The binder, a nanobody, covered a mostly helical surface of DolP, an outer membrane lipoprotein of Escherichia coli. This face presents a tryptophan, a lysine and an arginine, together with a leucine and several uncharged polar side chains.

Target sequence: CVAAAVVGTAAVGTKAATDPRSVGTQVDDGTLEVRVNSALSKDEQIKKEARINVTAYQGKVLLVGQSPNAELSARAKQIAMGVDGANEVYNEIRQGQPIGLGEASNDTWITTKVRSQLLTSDLVKSSNVKVTTENGEVFLMGLVTEREAKAAADIASRVSGVKRVTTAFTFIK

Starting nanobody: QLQLVESGGGLVQAGGSMRLSCAASRNVIMPFAGWHRQAPGKQRELVAKILGGETDYADSVKGRFTISRDNTKNTVYLQMNSLKVEDTAVYYCAAIFLGLPGDYWGQGTQVTVSS

Folding the sequences together gives this model.
């Protein structure tokens, strides 16, 4: 039996909305995700060549994944911006080929690790933090205080396998 | 030092059942554990996880595998039913312990499903 713990601290970055669009329409997150996914699926090149995961939180849309070229990534953002209820679009699509099943499975385990650490923390309510992992990059969204945001990012940055943490919180207080 | 030990693997005929165990040397196989597998020449994949009472499974094993936990024994189990030849792999237990950074992995246990 071999027990090994790998401990590291990933760099943390905070992103302002890359293209904020202030529209007062409120649409639930699941409906917005479906609408954006439906809109993206109508573009045959995106469907065939890109991997894009859509996460929504209270009108904020996060696009993560890979695209072989910048024009396709920009087009995905434009499509998402055109969806009713998409008040802000964060385009975090990386240039590159879509990751495979092994990387996606690893991302799922990373998300599990981040969520477990948030769930056991008394510094932030895990139910207020939405976690997305793509190719080892962790993205955090949610409605939190600045103190809670800092705690959540710090916790995620220490999880093994995390390459980078990007936060796009909405602050309260 | 905290260790995870898998047991229960071996040879089984297709259609059969097997239960894998993963025991921690100290408390805290917490509610946060997963079973992974790696077939020869393949990348390791997560097949089952348990997080705070919620369970989830890879599509390839849904309905056949069940992850469970016995808190009194600091042990996580994987019940594998209706085994197929493609389930042949080394199975690894991974866990996340309260208050400790990172994740911990066992050495793995071989499961071989014969046709």
């Amino acid at each position: 039996c071999v027990a090994a713990a790998v401990v590291g601290t990933a760099a943390v970055g905070t992103k302002a909305a890359t293209d904020p669009r202030s529209v007062g329409t409120q649409v639930d997150d699941g409906t917005l995700e479906v609408r954006v996914n439906s809109a993206l699926s109508k573009d045959e090149q995106i469907k065939k060549e890109a991997r894009i995961n859509v996460t929504a939180y209270q009108g904020k849309v996060l696009l993560v994944g890979q695209s072989p070229n910048a024009e396709l990534s920009a087009r995905a953002k434009q499509i998402a911006m055109g969806v009713d209820g998409a008040n802000e679009v964060y385009n975090e699509i990386r240039q590159g080929q879509p990751i495979g099943l092994g990387e996606a499975s690893n991302d799922t385990w990373i998300t599990t690790k981040v969520r477990s650490q948030l769930l056991t923390s008394d510094l932030v309510k895990s139910s207020n933090v939405k976690v997305t992992t793509e190719n080892g990059e962790v993205f955090l969204m949610g409605l939190v205080t600045e103190r809670e945001a800092k705690a959540a990012a710090d916790i995620a940055s220490r999880v093994s396998g995390v390459k980078r943490v990007t936060t796009a919180f909405t602050f309260i207080k | 030092q905290l260790q995870l030990v898998e047991s229960g693997g071996g040879l089984v005929q297709a259609g059969g059942s097997m239960r894998l165990s993963c025991a921690a040397s100290r408390n805290v196989i917490m509610p946060f554990a997963g079973w992974h597998r790696q077939a020869p020449g393949k990348q390791r994949e997560l097949v089952a996880k348990i997080l705070g009472g919620e369970t989830d499974y890879a599509d390839s094993v849904k309905g056949r595998f069940t992850i469970s936990r016995d808190n009194t024994k600091n042990t996580v189990y994987l019940q594998m039913n209706s085994l197929k030849v493609e389930d042949t792999a080394v199975y690894y237990c991974a866990a996340i312990f309260l208050g400790l950074p990172g994740d911990y992995w066992g050495q793995g246990t071989q499961v071989t499903v014969s046709s």

Residues are numbered sequentially along each chain, without an antibody numbering scheme. All structures and all changes in binding were computed, and none was checked by experiment.

## Design 1: D103Q

D103Q came out behind the starting design in the prediction. In the binder's CDR3, Asp103 had hydrogen-bonded to target Trp109 and formed a salt bridge with target Lys113. With glutamine, the nanobody could not be placed reliably, which suggested that the negative charge helped to anchor it.

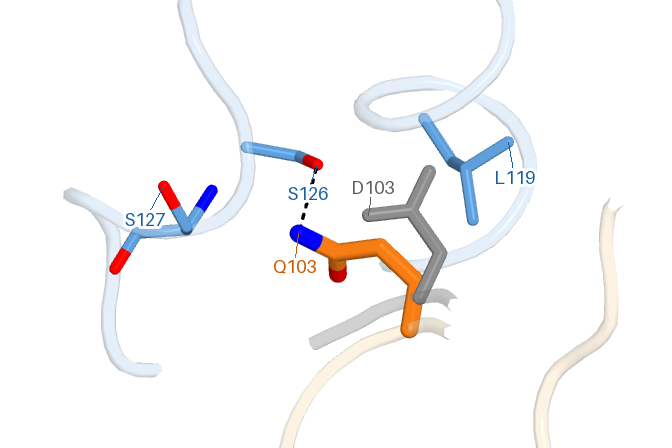
D103Q near target Leu119, Ser126 and Ser127 (blue), with the old binder laid onto the new pose, the old side chain gray and the new one orange. Each close-up shows one of several predicted models, with close polar atoms joined by dashes; a bond that most other predictions lack is treated as absent in the text.

## Design 2: I96Y+F97Y

Predicted affinity decreased with I96Y+F97Y, so the start remained the running best. In CDR3, Ile96 had rested against target Trp109 and Lys113, while Phe97 had no lasting contact. No dependable binding arrangement emerged. Tyrosine may have been too bulky at 96, but the two substitutions were not separated.

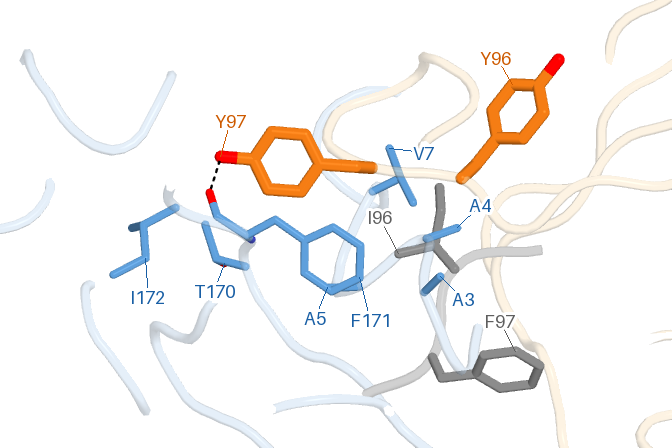
I96Y+F97Y, with the binders overlaid, near target Ala3, Ala4, Val7 and Phe171.

## Design 3: L98P

L98P came out far ahead in the prediction and became the running best. Both leucine and proline at this CDR3 position lay against target Thr120, so that contact did not explain the gain. Proline restricts the backbone and may have held the loop in a shape suited to the helix.

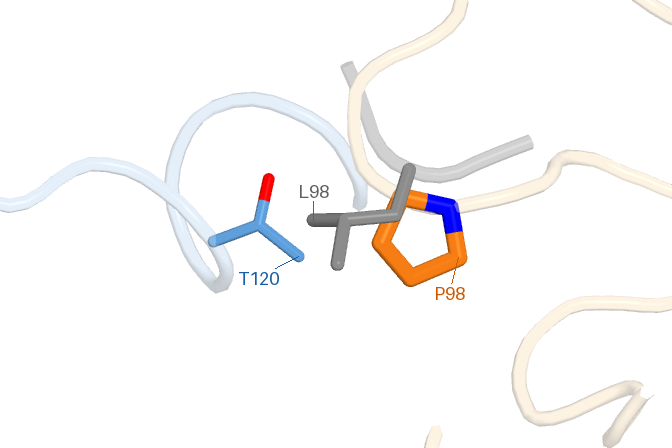
L98P beside target Thr120.

## Design 4: F32I+L51N

With F32I+L51N, predicted affinity decreased. Phe32 in CDR1 had covered target Ser116, Leu119 and Thr120, and Leu51 in CDR2 had met target Arg115, Ser116 and Leu119. The binder shifted: Ile32 lay against Trp109 and Thr112, Asn51 only grazed Thr112, and binder Pro98 left Thr120. The pair probably removed useful nonpolar cover from this end of the helix, though neither substitution could be blamed alone.

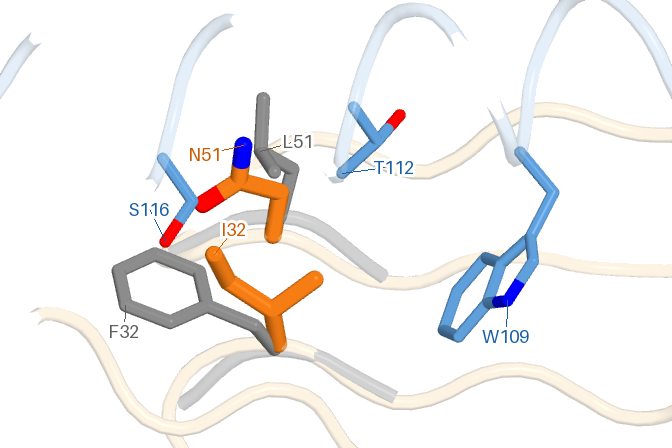
F32I+L51N, with the binders overlaid, beside target Trp109, Thr112 and Ser116.

## Design 5: E54D

E54D left predicted affinity about the same and was not kept. Glu54 in CDR2 had formed a salt bridge with target Arg115, which the shorter aspartate did not maintain. New contacts, from binder Tyr92 and Trp105 to target Cys1 and from binder Asp103 to target Ala4, may have offset the loss.

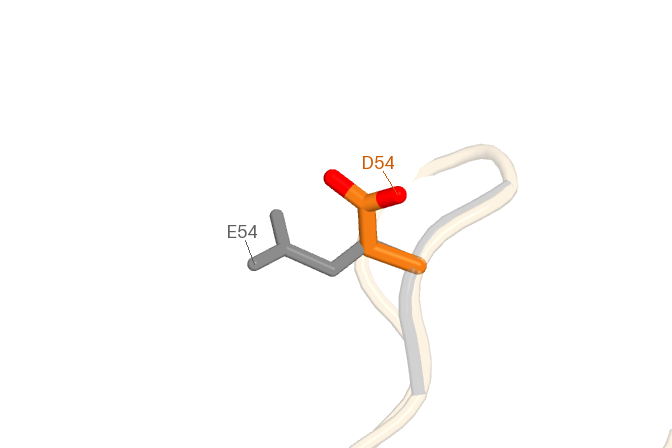
E54D, with the binders overlaid and no target residue close enough to be drawn.

## Design 6: G34I

G34I fell far behind the running best in the prediction. Gly34 in CDR1 had just brushed target Trp109, whereas Ile34 met target Leu119 and Thr120 in a different binding arrangement. Glycine likely left room for the tryptophan ring that a branched side chain took away.

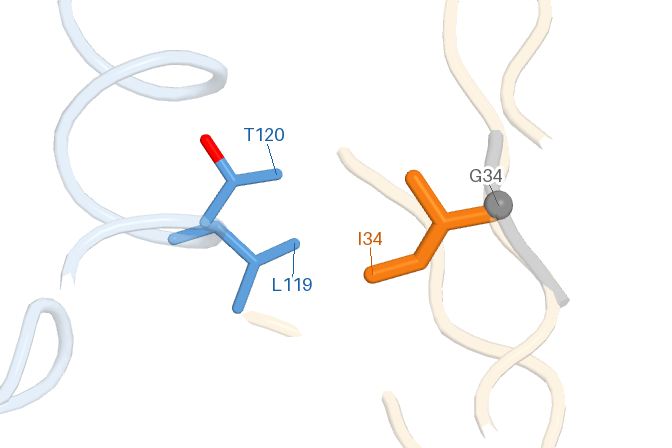
G34I, with the binders overlaid, beside target Leu119 and Thr120.

## Design 7: K49L+P98N

Predicted affinity increased slightly with K49L+P98N, and both substitutions were carried forward. Lys49 in CDR2 had pressed against target Thr112 and hydrogen-bonded to it, while leucine made only glancing contact with Thr108 and Thr112. Binder residue 98 still touched target Thr120. The contacts offered no clear reason for the gain, although leucine may have avoided the cost of partly burying a charge near a basic surface.

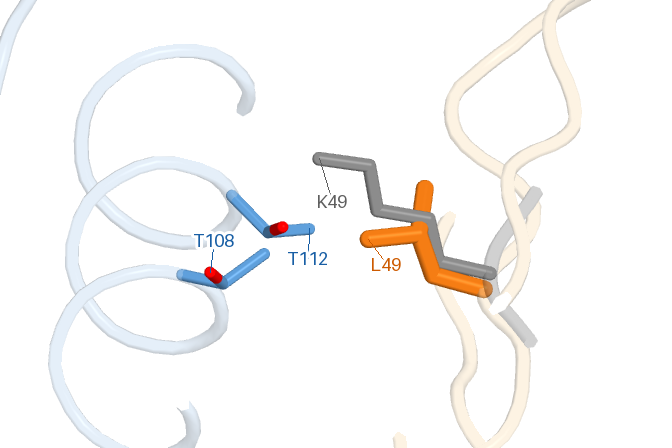
K49L beside target Thr108 and Thr112.

## Design 8: N98P

N98P came out ahead in the prediction and became the running best. Contact with target Thr120 persisted, again suggesting that proline acted through loop shape. This binder differed from design 3 only by K49L, so the two successive gains also pointed to a benefit from Leu49 itself.

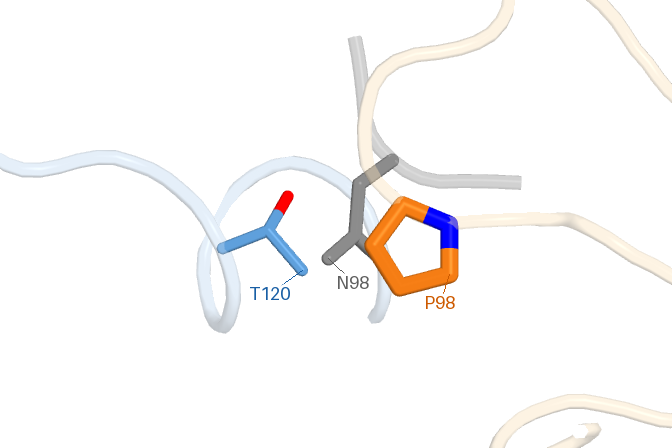
N98P beside target Thr120.

## Design 9: I96M

I96M brought a slight increase in predicted affinity and was kept. Binder Ile96 had touched target Trp109, Lys113 and Ser116. Methionine retained the first two and exchanged Ser116 for Thr112. Its flexible, unbranched chain may have settled more comfortably beside the tryptophan.

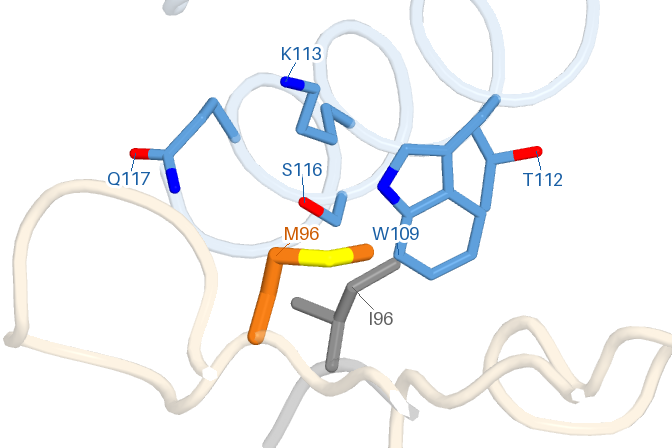
I96M among target Trp109, Thr112, Lys113, Ser116 and Gln117.

## Design 10: M96Y

Predicted affinity decreased sharply with M96Y. The tyrosine kept contact with target Lys113 and gained a hydrogen bond to Gln117, but lost Trp109 and Thr112. Binder Phe32 also moved, from target Ser116, Leu119 and Thr120 to Trp109, Thr112 and Lys113. The large, rigid ring apparently did not fit where isoleucine and methionine had, in keeping with design 2.

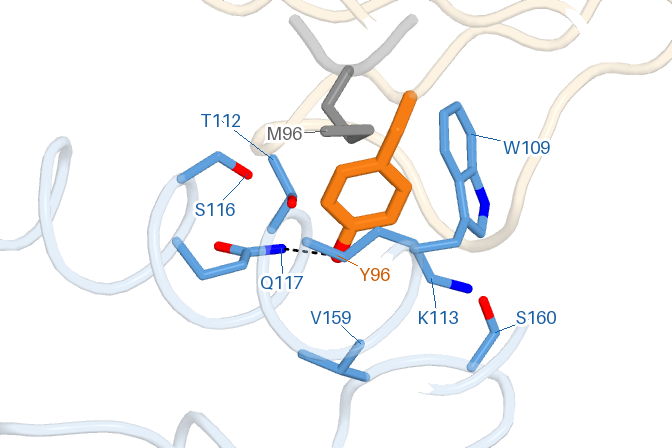
M96Y with target residues including Trp109, Thr112, Lys113 and Gln117.

## Design 11: E54Q+Y104V

E54Q+Y104V came out about level in the prediction, leaving design 9 as the running best. Binder Gln54 replaced the salt bridge to target Arg115 with a hydrogen bond, and CDR3 position 104 had no steady contact before or after. Binder Met96 traded target Trp109 and Thr112 for Gln117. Reaching Arg115 may have mattered more than charge, although E54Q was not tested alone.

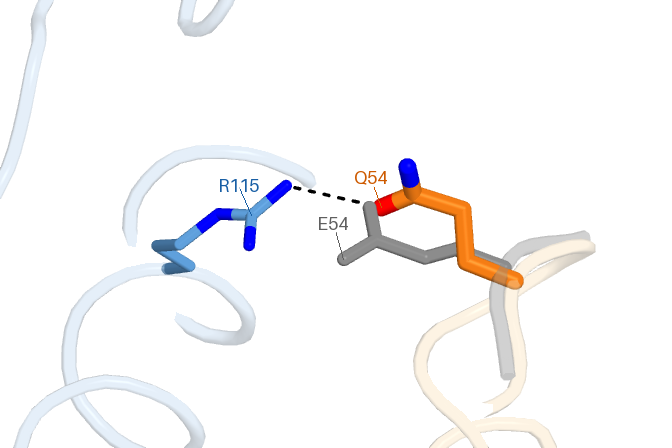
E54Q beside target Arg115.

## Design 12: L49N

L49N came out behind in the prediction. Binder Asn49 hydrogen-bonded to target Thr112, which leucine had scarcely reached. Lysine and asparagine thus both made this bond and both fared worse than leucine, perhaps because it did not repay the cost of taking a polar group out of water.

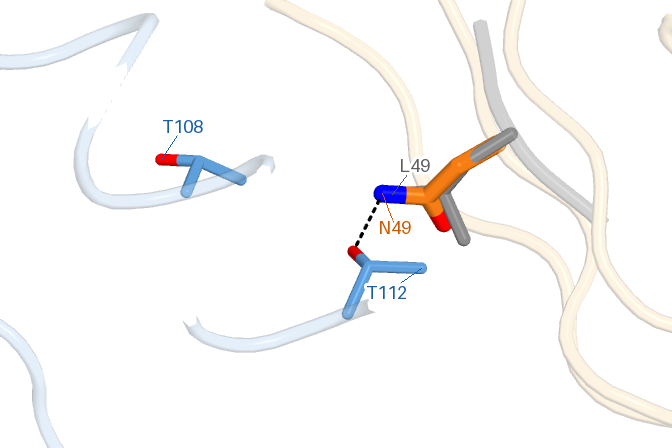
L49N beside target Thr108 and Thr112.

## Design 13: E54D

E54D, now made on design 9, caused a large decrease in predicted affinity. The salt bridge to target Arg115 vanished again. This time binder Phe32 slid from target Leu119 and Thr120 toward Trp109, Thr112 and Lys113, and binder Leu51 lost Leu119. Glutamate's reach seemed to keep this binder aligned along the helix, and the contrast with design 5 showed that a substitution's effect can depend on the surrounding sequence.

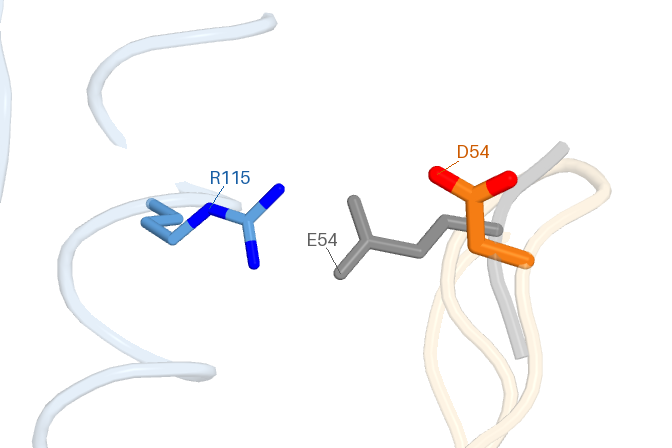
E54D beside target Arg115.

## Design 14: L100E

Predicted affinity was essentially unchanged by L100E, which was not kept. Leu100 in CDR3 had only skimmed target Gln117. Glu100 made a backbone hydrogen bond to it, as leucine had in the starting design, so the bond did not require glutamate. Elsewhere, gains and losses may have cancelled: binder Gln43 gained a hydrogen bond to target Glu103, for example, while binder Met96 lost target Trp109 and Thr112.

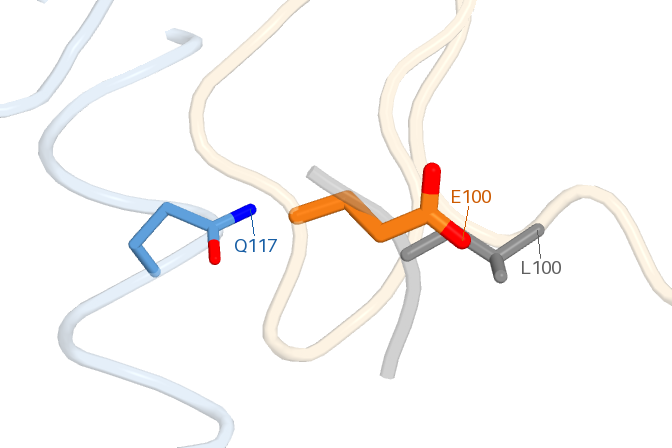
L100E beside target Gln117.

## Design 15: D103Q

Repeated on design 9, D103Q came out far behind in the prediction. Binder Asp103 had still linked target Trp109 and Lys113, and without it no reliable complex was modelled. The substitutions gathered since the start apparently could not make up for this carboxylate.

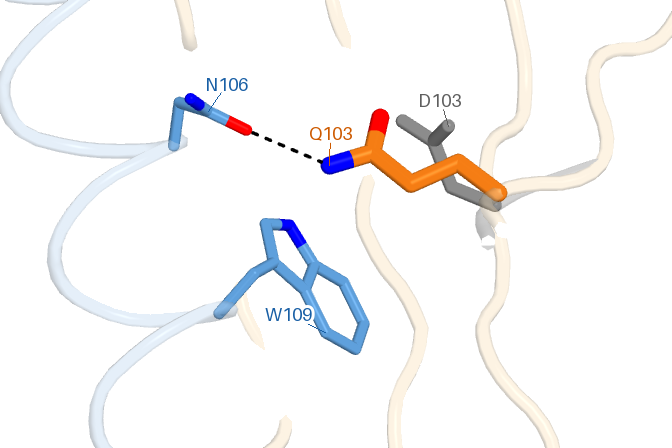
D103Q, with the binders overlaid, near target Asn106 and Trp109.

## Design 16: Y104N

Y104N made little difference to predicted affinity and was not adopted. Neither side chain held a steady contact with the target, which probably explained the tolerance. Binder Leu49 gained contact with target Thr112, while binder Phe32 lost target Leu119.

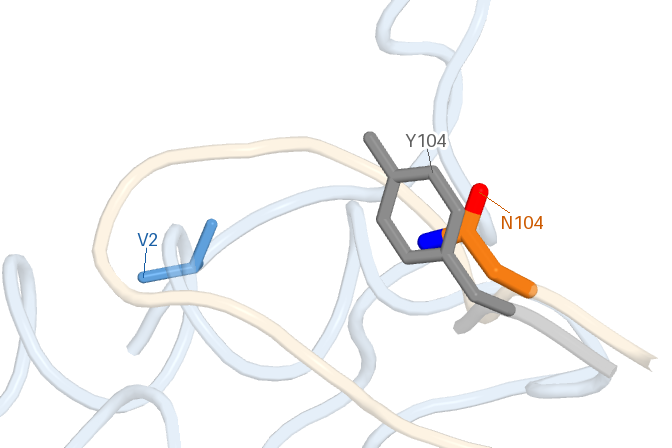
Y104N with target Val2.

## The resulting binder

The best overall was design 9, carrying K49L+I96M+L98P. It came out far ahead of the start in the prediction, and its interface was modelled with confidence.

Final sequence: QLQLVESGGGLVQAGGSMRLSCAASRNVIMPFAGWHRQAPGKQRELVALILGGETDYADSVKGRFTISRDNTKNTVYLQMNSLKVEDTAVYYCAAMFPGLPGDYWGQGTQVTVSS

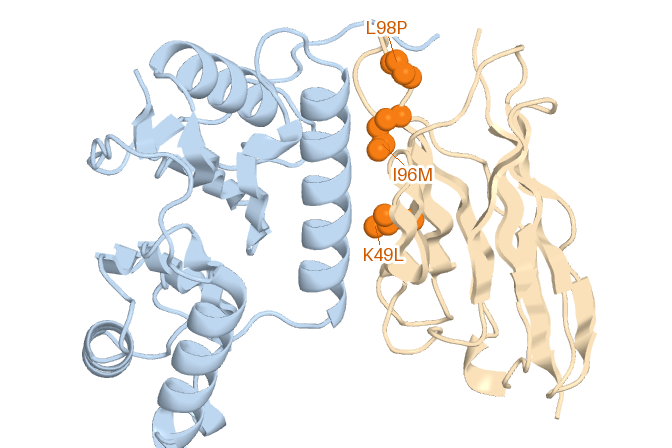
The whole final complex, with the target pale blue, the binder pale orange and the side chains changed by K49L+I96M+L98P as orange spheres.

## What the predictions favored

The predictions favored a binder that surrounded target Trp109 and paired with both basic residues on the helix. Binder His36, Leu46, Ala94 and Met96 lay against the tryptophan, although only position 96 among these was varied. There, an aliphatic side chain suited the site, with methionine slightly ahead of isoleucine. Aspartate was preferred at binder 103, linking Trp109 and Lys113, and position 54 did best overall with a side chain long enough to reach target Arg115.

Farther along the helix, the predictions favored keeping the binder's nonpolar pair Phe32 and Leu51 over target Ser116 and Leu119, with proline at 98 beside target Thr120. Leucine was preferred at binder 49, while positions 100 and 104 tolerated the changes tried.

The substitutions to avoid, by the same predictions, were neutral glutamine at 103, bulky isoleucine at 34, tyrosine at 96, a shortened acid at 54 and the polar residues tried at 49, even when these offered a hydrogen bond.